The site on this Achromobacter DUF6984 family protein poses a mixed chemical problem: acidic side chains lie among exposed aromatic and aliphatic ones, across strands and loops. A binder, here a nanobody, must cover the nonpolar surface while accommodating carboxylates that are costly to remove from water.

Target sequence: MMRKLRAAEIGFLKKMIECSGCERKISWPLEDLLVEEMDDGDMGSLSFVSEKSCRALGEDIAKTEFFDKDGILVLVTLSLDNYGDLFEMDVWKTDFSRLIAFPIV

Starting nanobody: QVQLVETGGGSVQAGDSLTLSCAASERIDSAYSIGWYRQVPGKEREPVAALAIKFGLINYADSVEGRFTISRDNAKNTMYLRMSSLKPEDTAVYYCAAKILSRGSPSKLYWGQGTQVTVSS

Predicted complex (target, then binder):
């Protein structure tokens, strides 16, 4: 099911890109992007929708970690596709339980 | 399409050891994470051990720390759970899980079919 990013997701993504030191990609209008929630146990992972053909996974541009509200460590990886567009935000909560909330930035 | 197949379950006595294996149909060294869960009938599935491959981190549930060891053999494309000092409370169906990167599509969380472990007092 395609949807736009939520405000908390936009804030988290901007901070993640900023803190990684890879600011060259911050110019994307995150507010206009479409995402799908991944079927991974509601851990918060998102795939970025694209109309481009022959799309493939490219480079990882950022990694971060935070503690969810229940104190469980969460690991996040952000990747681009082969066109340099956002591909996937992988969110792994280390006990495999549901993500309660992205941190407020 | 990824398949995970658990083997090595069975019935043992308290204090015994068992090693579970999980063979994957795709390479697990490119996964985000791999792990083991267990479920007692009528209860929610609970985590046992997990390895965050991209971060090099291992987490164990408090109830198994010091007794269980997660590992992997990339050449055999297999992950393991070595269980020692087994207790009746470890009786459950054990599932392996992996979140695996895919070349042309988003990564996906995969589950095995489960293997029964029964520990008698």
């Amino acid at each position: 099911m395609m949807r736009k990013l939520r405000a908390a997701e936009i804030g988290f993504l901007k901070k993640m890109i900023e803190c990684s030191g890879c600011e060259r990609k911050i110019s994307w209008p995150l507010e206009d992007l479409l995402v799908e929630e991944m079927d991974d146990g509601d851990m918060g992972s998102l795939s970025f929708v694209s109309e481009k053909s022959c799309r493939a996974l490219g480079e990882d541009i950022a990694k971060t970690e935070f503690f969810d509200k229940d104190g469980i460590l969460v690991l996040v990886t952000l990747s681009l596709d082969n066109y340099g567009d956002l591909f996937e935000m992988d969110v792994w909560k280390t006990d495999f339980s549901r993500l309660i909330a992205f941190p407020i930035v | 399409q990824v398949q995970l197949v658990e083997t090595g379950g069975g019935s043992v006595q308290a204090g015994d050891s068992l090693t579970l294996s999980c063979a994957a149909s795709e390479r697990i060294d490119s996964a985000y994470s791999i792990g083991w869960y267990r479920q007692v009938p009528g209860k929610e599935r609970e985590p046992v051990a997990a390895l965050a491959i991209k971060f090099g981190l291992i987490n164990y549930a408090d109830s198994v720390e010091g007794r269980f060891t997660i590992s992997r053999d990339n050449a055999k494309n297999t992950m393991y759970l070595r269980m020692s000092s087994l207790k009746p409370e470890d009786t459950a169906v054990y599932y392996c899980a992996a979140k695996i990167l895919s070349r042309g599509s988003p990564s996906k969380l995969y589950w095995g079919q489960g293997t029964q472990v029964t520990v008698s007092s």

All structures and mutation effects are computational predictions, not measurements. Numbering is sequential along each chain rather than by an antibody scheme, and residues belong to the binder unless marked as the target's.

## Step 1: positions 32 and 54

Glutamate in place of Tyr32, with proline in place of Lys54, is predicted to weaken the interaction. In the starting design, CDR1's Tyr32 lies against target Thr77, Glu88 and Asp90, hydrogen-bonding to the glutamate, while CDR2's Lys54 forms a salt bridge with target Asp60. The variant cannot be placed reliably, but adding an acid and removing a base plausibly suits this acidic surface poorly.

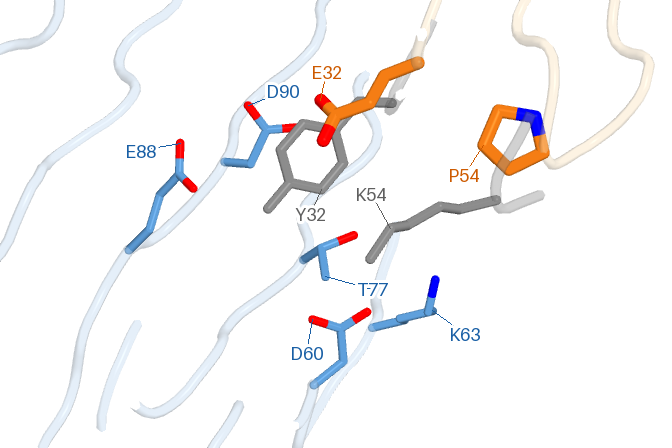
Glutamate in place of Tyr32 and proline in place of Lys54 near target Asp60, Glu88 and Asp90, with old side chains gray, new ones orange and target residues blue. Here and below, any dashes link polar atoms that lie close in one sampled model; a bond that most other predictions lack is treated as absent in the text.

## Step 2: positions 33 and 101

Alanine in place of Ser33 and arginine in place of Leu101 produce tighter predicted binding than the starting design, and both are kept. Position 33 still meets target Trp92. In CDR3, Arg101 preserves the contact with target Leu57 and adds a salt bridge to target Asp60, while Arg103 gains contact with target Ala56. Arginine's nonpolar stem and charged tip probably suit this spot, though its contribution is not isolated.

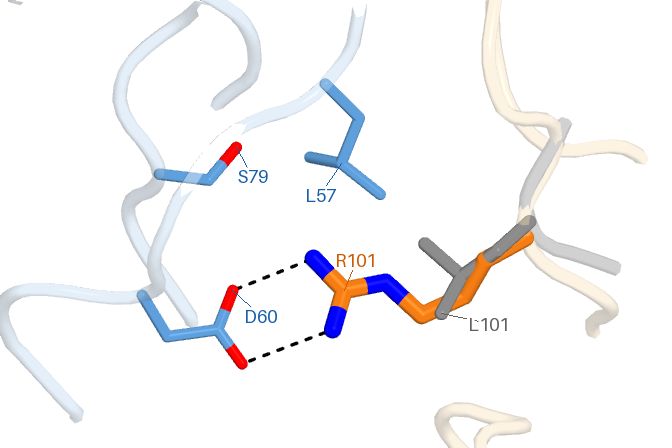
Arginine in place of Leu101, with target Leu57, Asp60 and Ser79.

## Step 3: positions 105 and 106

With valine in place of Ser105 and glycine in place of Pro106, modelled affinity goes up, and both CDR3 mutations carry forward. Pro106 rested against target Met38 and Ser47, whereas the new residues only graze the area around target Phe87 and Glu88. The binder shifts: Tyr32 moves its hydrogen bond to target Asp90 and meets target Trp92, and Ala33 reaches target Phe96. A more flexible loop may permit this seating.

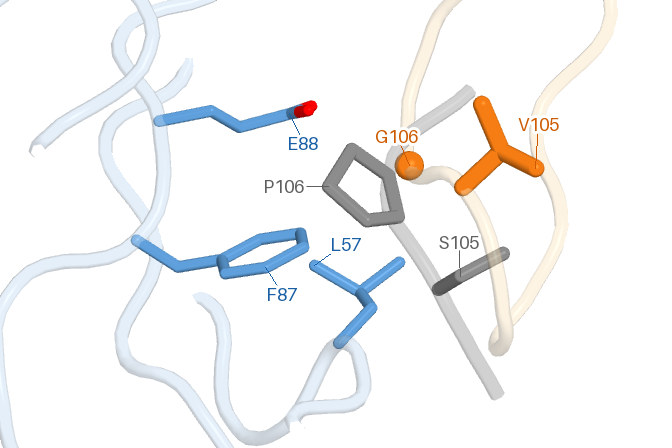
Valine in place of Ser105 and glycine in place of Pro106 near target Leu57, Phe87 and Glu88, with the old binder overlaid on the new pose.

## Step 4: positions 52 and 99

Given methionine in place of Ala52 and phenylalanine in place of Lys99, the nanobody is expected to bind far less tightly. Ala52 in CDR2 touched target Trp92, and Lys99 in CDR3 paired with target Asp90 while lying against target Trp92 and Phe96. No dependable arrangement emerges for the variant, so crowding at 52 and lost charge at 99 remain conjectures.

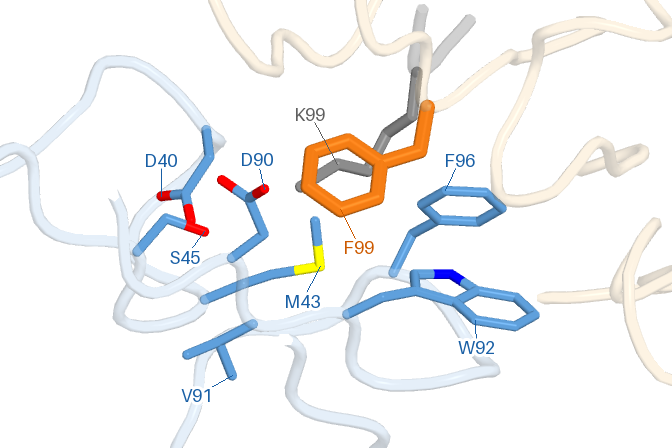
Phenylalanine in place of Lys99, with target Asp90, Trp92 and Phe96.

## Step 5: positions 55 and 101

If the binder carries isoleucine in place of Phe55 and tyrosine in place of Arg101, it becomes a much looser predicted partner. In CDR2, Ile55 retains target Leu75 but loses target Trp92. Tyr101 still meets target Leu57, without arginine's salt bridge to target Asp60 or hydrogen bond to target Ser79. Arg103 also loses its backbone hydrogen bond to target Leu57. Either mutation could be responsible.

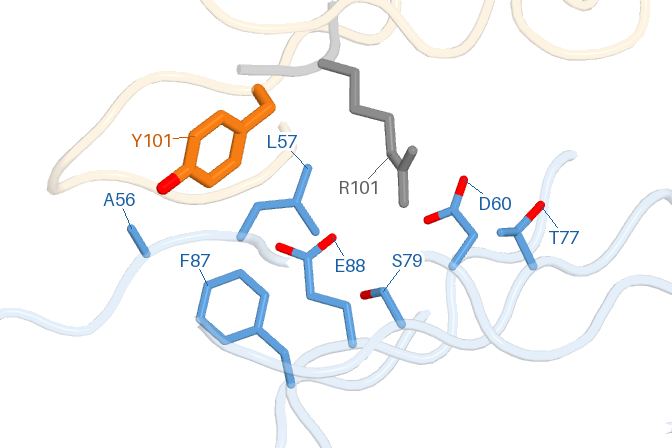
Tyrosine in place of Arg101, with target Leu57, Asp60 and Ser79.

## Step 6: positions 107 and 108

Threonine in place of Ser107, with arginine in place of Lys108, strengthens the computed interaction, and both are retained. Thr107 keeps serine's hydrogen bonds to target Glu88 and contact with target Asp90. Lys108 had no consistent partner, but Arg108 lies against target Met38, hydrogen-bonds to target Ser47 and pairs with target Glu88. Its broad guanidinium group is a likely, though unisolated, source of the gain. Framework Trp111 also bonds to the backbone of target Asp39.

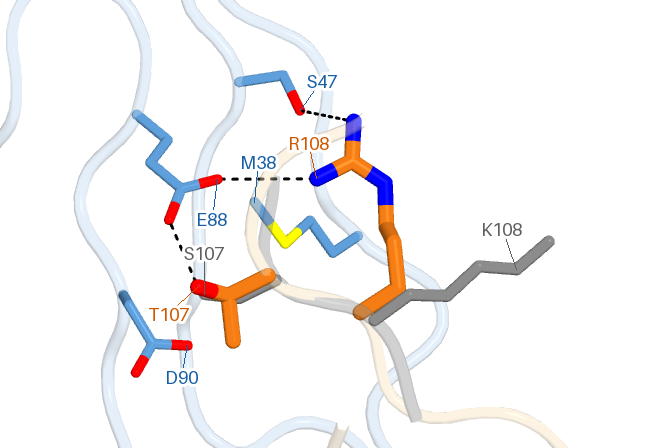
Threonine in place of Ser107 and arginine in place of Lys108, with target Met38, Ser47, Glu88 and Asp90.

## Step 7: positions 50 and 101

Compared with the best design so far, methionine in place of Ala50 and alanine in place of Arg101 produce far looser predicted binding. CDR2's position 50 trades target Asp95 and Phe96 for target Trp92 and Thr94, and Ala101 cannot pair with target Asp60. The binder moves, breaking framework Tyr37's hydrogen bond to the backbone of target Phe96. Added bulk and lost charge may both contribute.

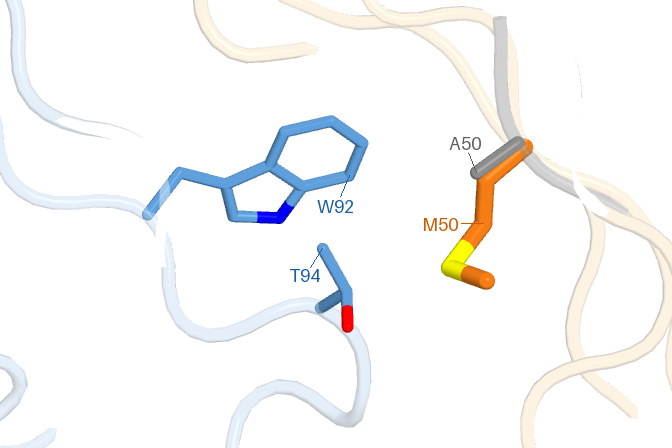
Methionine in place of Ala50 near target Trp92 and Thr94, with the old binder overlaid on the new pose.

## Step 8: positions 103 and 109

With tryptophan in place of Arg103 and lysine in place of Leu109, predicted affinity drops sharply. Trp103 keeps the backbone-to-backbone bond with target Leu57 but loses arginine's additional bond there. Lys109 retains target Asp40 and Phe96, bonds to the aspartate's backbone and reaches target Met43. The cost may lie elsewhere, as Phe55 leaves target Trp92 and Arg108 leaves target Met38.

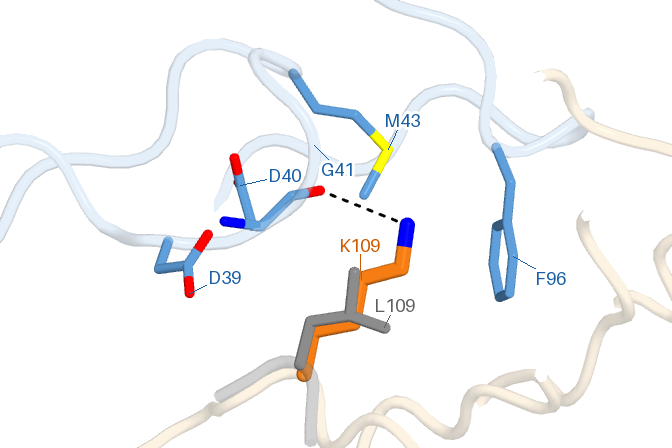
Lysine in place of Leu109, with target Asp40, Met43 and Phe96.

## Step 9: positions 101 and 108

Given asparagine in place of Arg101 and tyrosine in place of Arg108, the nanobody is expected to bind much less tightly. Asn101 keeps only the contact with target Leu57, Tyr108 finds no lasting partner, and the pose changes. Losing the salt bridges to target Asp60 and Glu88 is the probable cause.

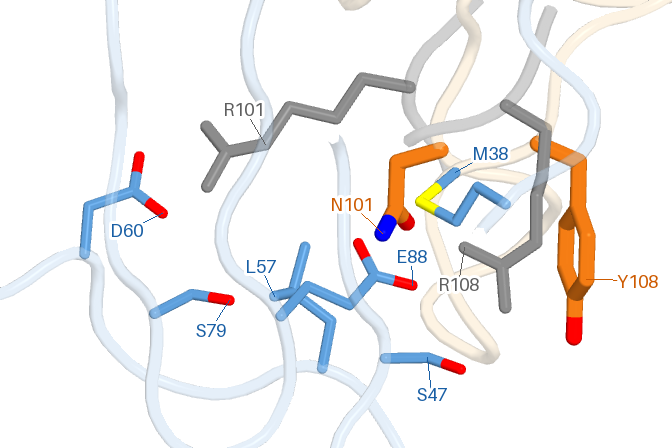
Asparagine in place of Arg101 and tyrosine in place of Arg108, with target Leu57, Asp60 and Glu88.

## Step 10: positions 101 and 106

If tyrosine is put in place of both Arg101 and Gly106, the binder becomes a far looser predicted partner. Its placement is too uncertain to assign contacts. Tyrosine cannot reproduce arginine's salt bridge to target Asp60, and a ring may fit poorly where glycine only skimmed target Leu57, Phe87 and Glu88.

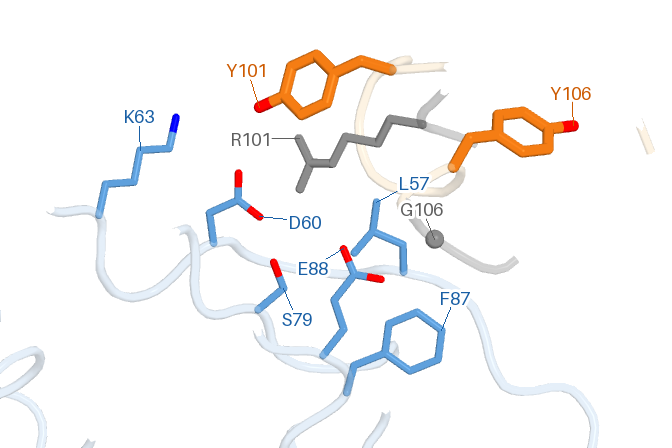
Tyrosine in place of Arg101 and Gly106, overlaid on the earlier pose near target Asp60, Phe87 and Glu88.

## Step 11: positions 32 and 104

Leucine in place of Tyr32, with glutamate in place of Gly104, strengthens the modelled interaction, giving a new best design so far. Leu32 stays against target Trp92 but gives up the hydrogen bond to target Asp90. Glu104, like glycine, only brushes target Arg55, and now target Ala56 too. These contacts do not explain the gain.

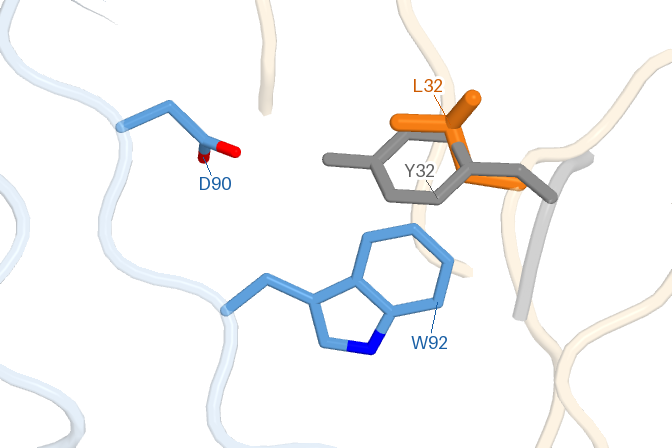
Leucine in place of Tyr32, with target Asp90 and Trp92.

## Step 12: positions 52 and 107

Glycine in place of Ala52 and leucine in place of Thr107 produce much looser computed binding than the best design so far. Gly52 scarcely reaches target Trp92, which Leu32 also loses. Leu107 gains target Met38 but forfeits the side-chain hydrogen bond to target Glu88. New polar contacts from Lys99 apparently cannot compensate.

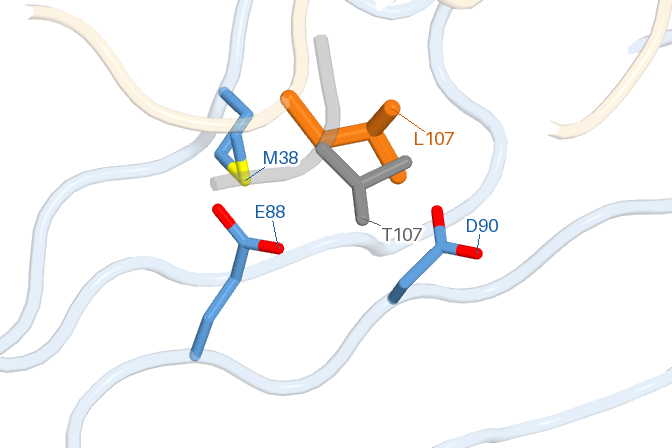
Leucine in place of Thr107, with target Met38, Glu88 and Asp90.

## Step 13: positions 103 and 109

With leucine in place of Arg103 and lysine in place of Leu109, predicted affinity falls steeply. Leu103 preserves the backbone bond to target Leu57, and Lys109 keeps target Asp40 and Phe96 while bonding to the aspartate's backbone. The contacts leave the loss unexplained. As in step 8, removal of Arg103 cannot be separated from introduction of Lys109.

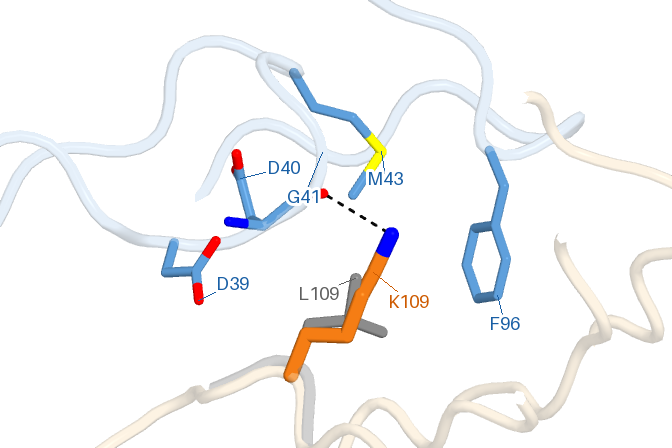
Lysine in place of Leu109, with target Asp40 and Phe96.

## Step 14: positions 57 and 106

Given isoleucine in place of its own Leu57 and tyrosine in place of Gly106, the nanobody is expected to bind far less tightly. Ile57 in CDR2 loosens the contact with target Thr94. Tyr106 gains target Ser47 and Phe87 and hydrogen-bonds to target Arg55 and the backbone of target Phe48. However, Leu32 and Phe55 lose target Trp92, suggesting that accommodating the ring disturbs packing elsewhere.

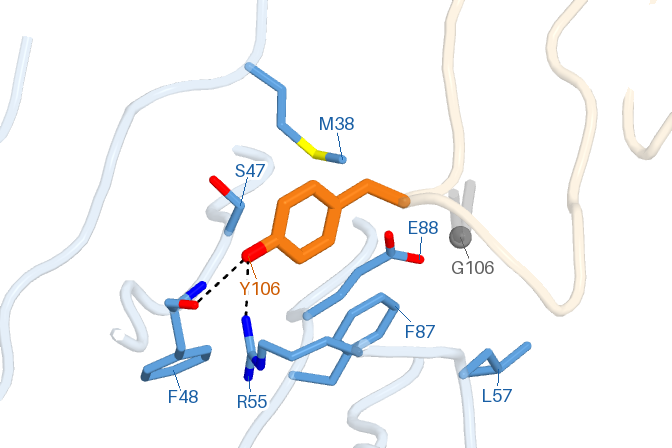
Tyrosine in place of Gly106, with target Ser47, Phe48, Arg55 and Phe87.

## Step 15: positions 59 and 105

If the binder carries arginine in place of Asn59 and isoleucine in place of Val105, it is predicted to be a much looser partner. Position 59 still meets target Asp95, without forming a salt bridge, and position 105 still skims target Phe87 and Glu88. The unchanged contacts offer no explanation.

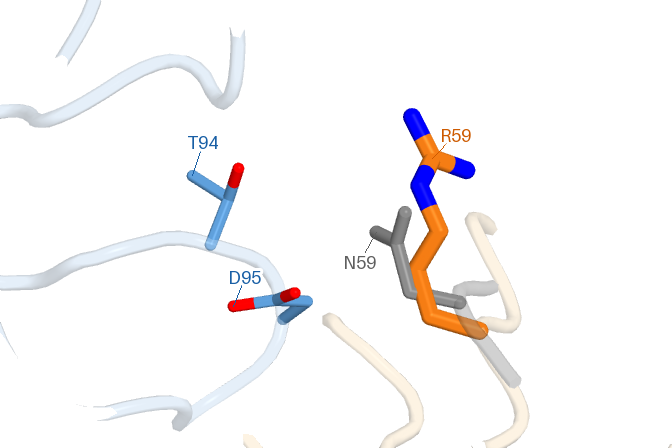
Arginine in place of Asn59, with target Thr94 and Asp95.

## Step 16: positions 99 and 107

Histidine in place of Lys99, with arginine in place of Thr107, greatly weakens the modelled interaction. His99 keeps target Trp92 but loses the salt bridge to target Asp90. Arg107 pairs with target Asp40 and Asp90 but lacks threonine's side-chain bond to target Glu88. Salt bridges from a new position seem not to replace the original arrangement.

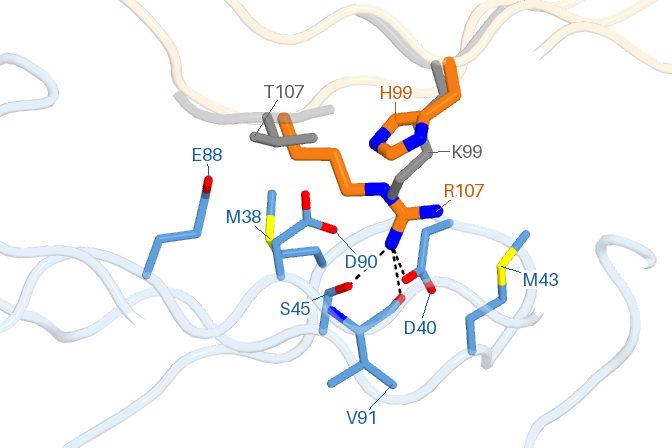
Histidine in place of Lys99 and arginine in place of Thr107, with target Asp40, Glu88 and Asp90.

## Step 17: positions 57 and 104

Lysine in place of the binder's Leu57 and tyrosine in place of Glu104 produce far looser predicted binding. Lys57 loses leucine's contact with target Thr94, while Tyr104 settles against target Ala56, which glutamate only brushed. The lost packing may outweigh that gain.

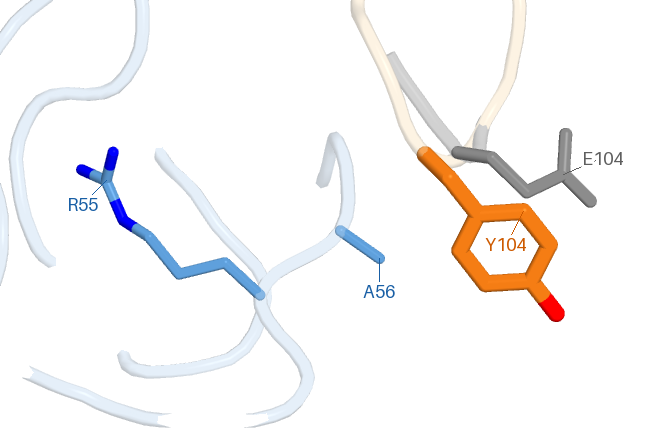
Tyrosine in place of Glu104, with target Arg55 and Ala56.

## The resulting design

The best design overall comes from step 11 and is predicted to bind far better than the start, with a confidently modelled interface. It carries Leu32, Ala33, Arg101, Glu104, Val105, Gly106, Thr107 and Arg108.

Final sequence: QVQLVETGGGSVQAGDSLTLSCAASERIDSALAIGWYRQVPGKEREPVAALAIKFGLINYADSVEGRFTISRDNAKNTMYLRMSSLKPEDTAVYYCAAKIRSREVGTRLYWGQGTQVTVSS

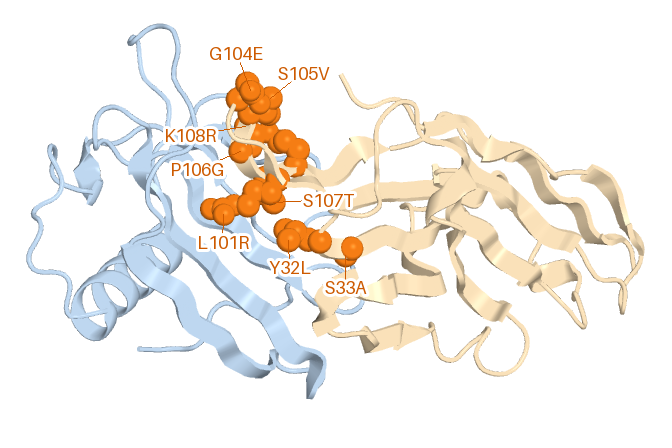
The final complex, with the target pale blue, the binder pale orange and side chains that differ from the start as orange spheres.

Because mutations came in pairs, preferences at single positions are inferences. The predictions favor basic CDR3 side chains matched to particular acids: Lys99 to target Asp90, Arg101 to target Asp60 and Arg108 to target Glu88. A small hydroxyl-bearing residue at 107 also engages target Glu88, while the backbone of Arg103 holds target Leu57.

Around target Trp92 and Phe96, they favor alanines at 33, 50 and 52, bordered by Leu32, Tyr37, Phe55 and Leu109. Leucine suits position 57 beside target Thr94, and glycine suits 106. They disfavor removing the paired bases, enlarging 50, 52 or 106, putting lysine at 57 or 109, and gaining local contacts at the expense of packing around target Trp92.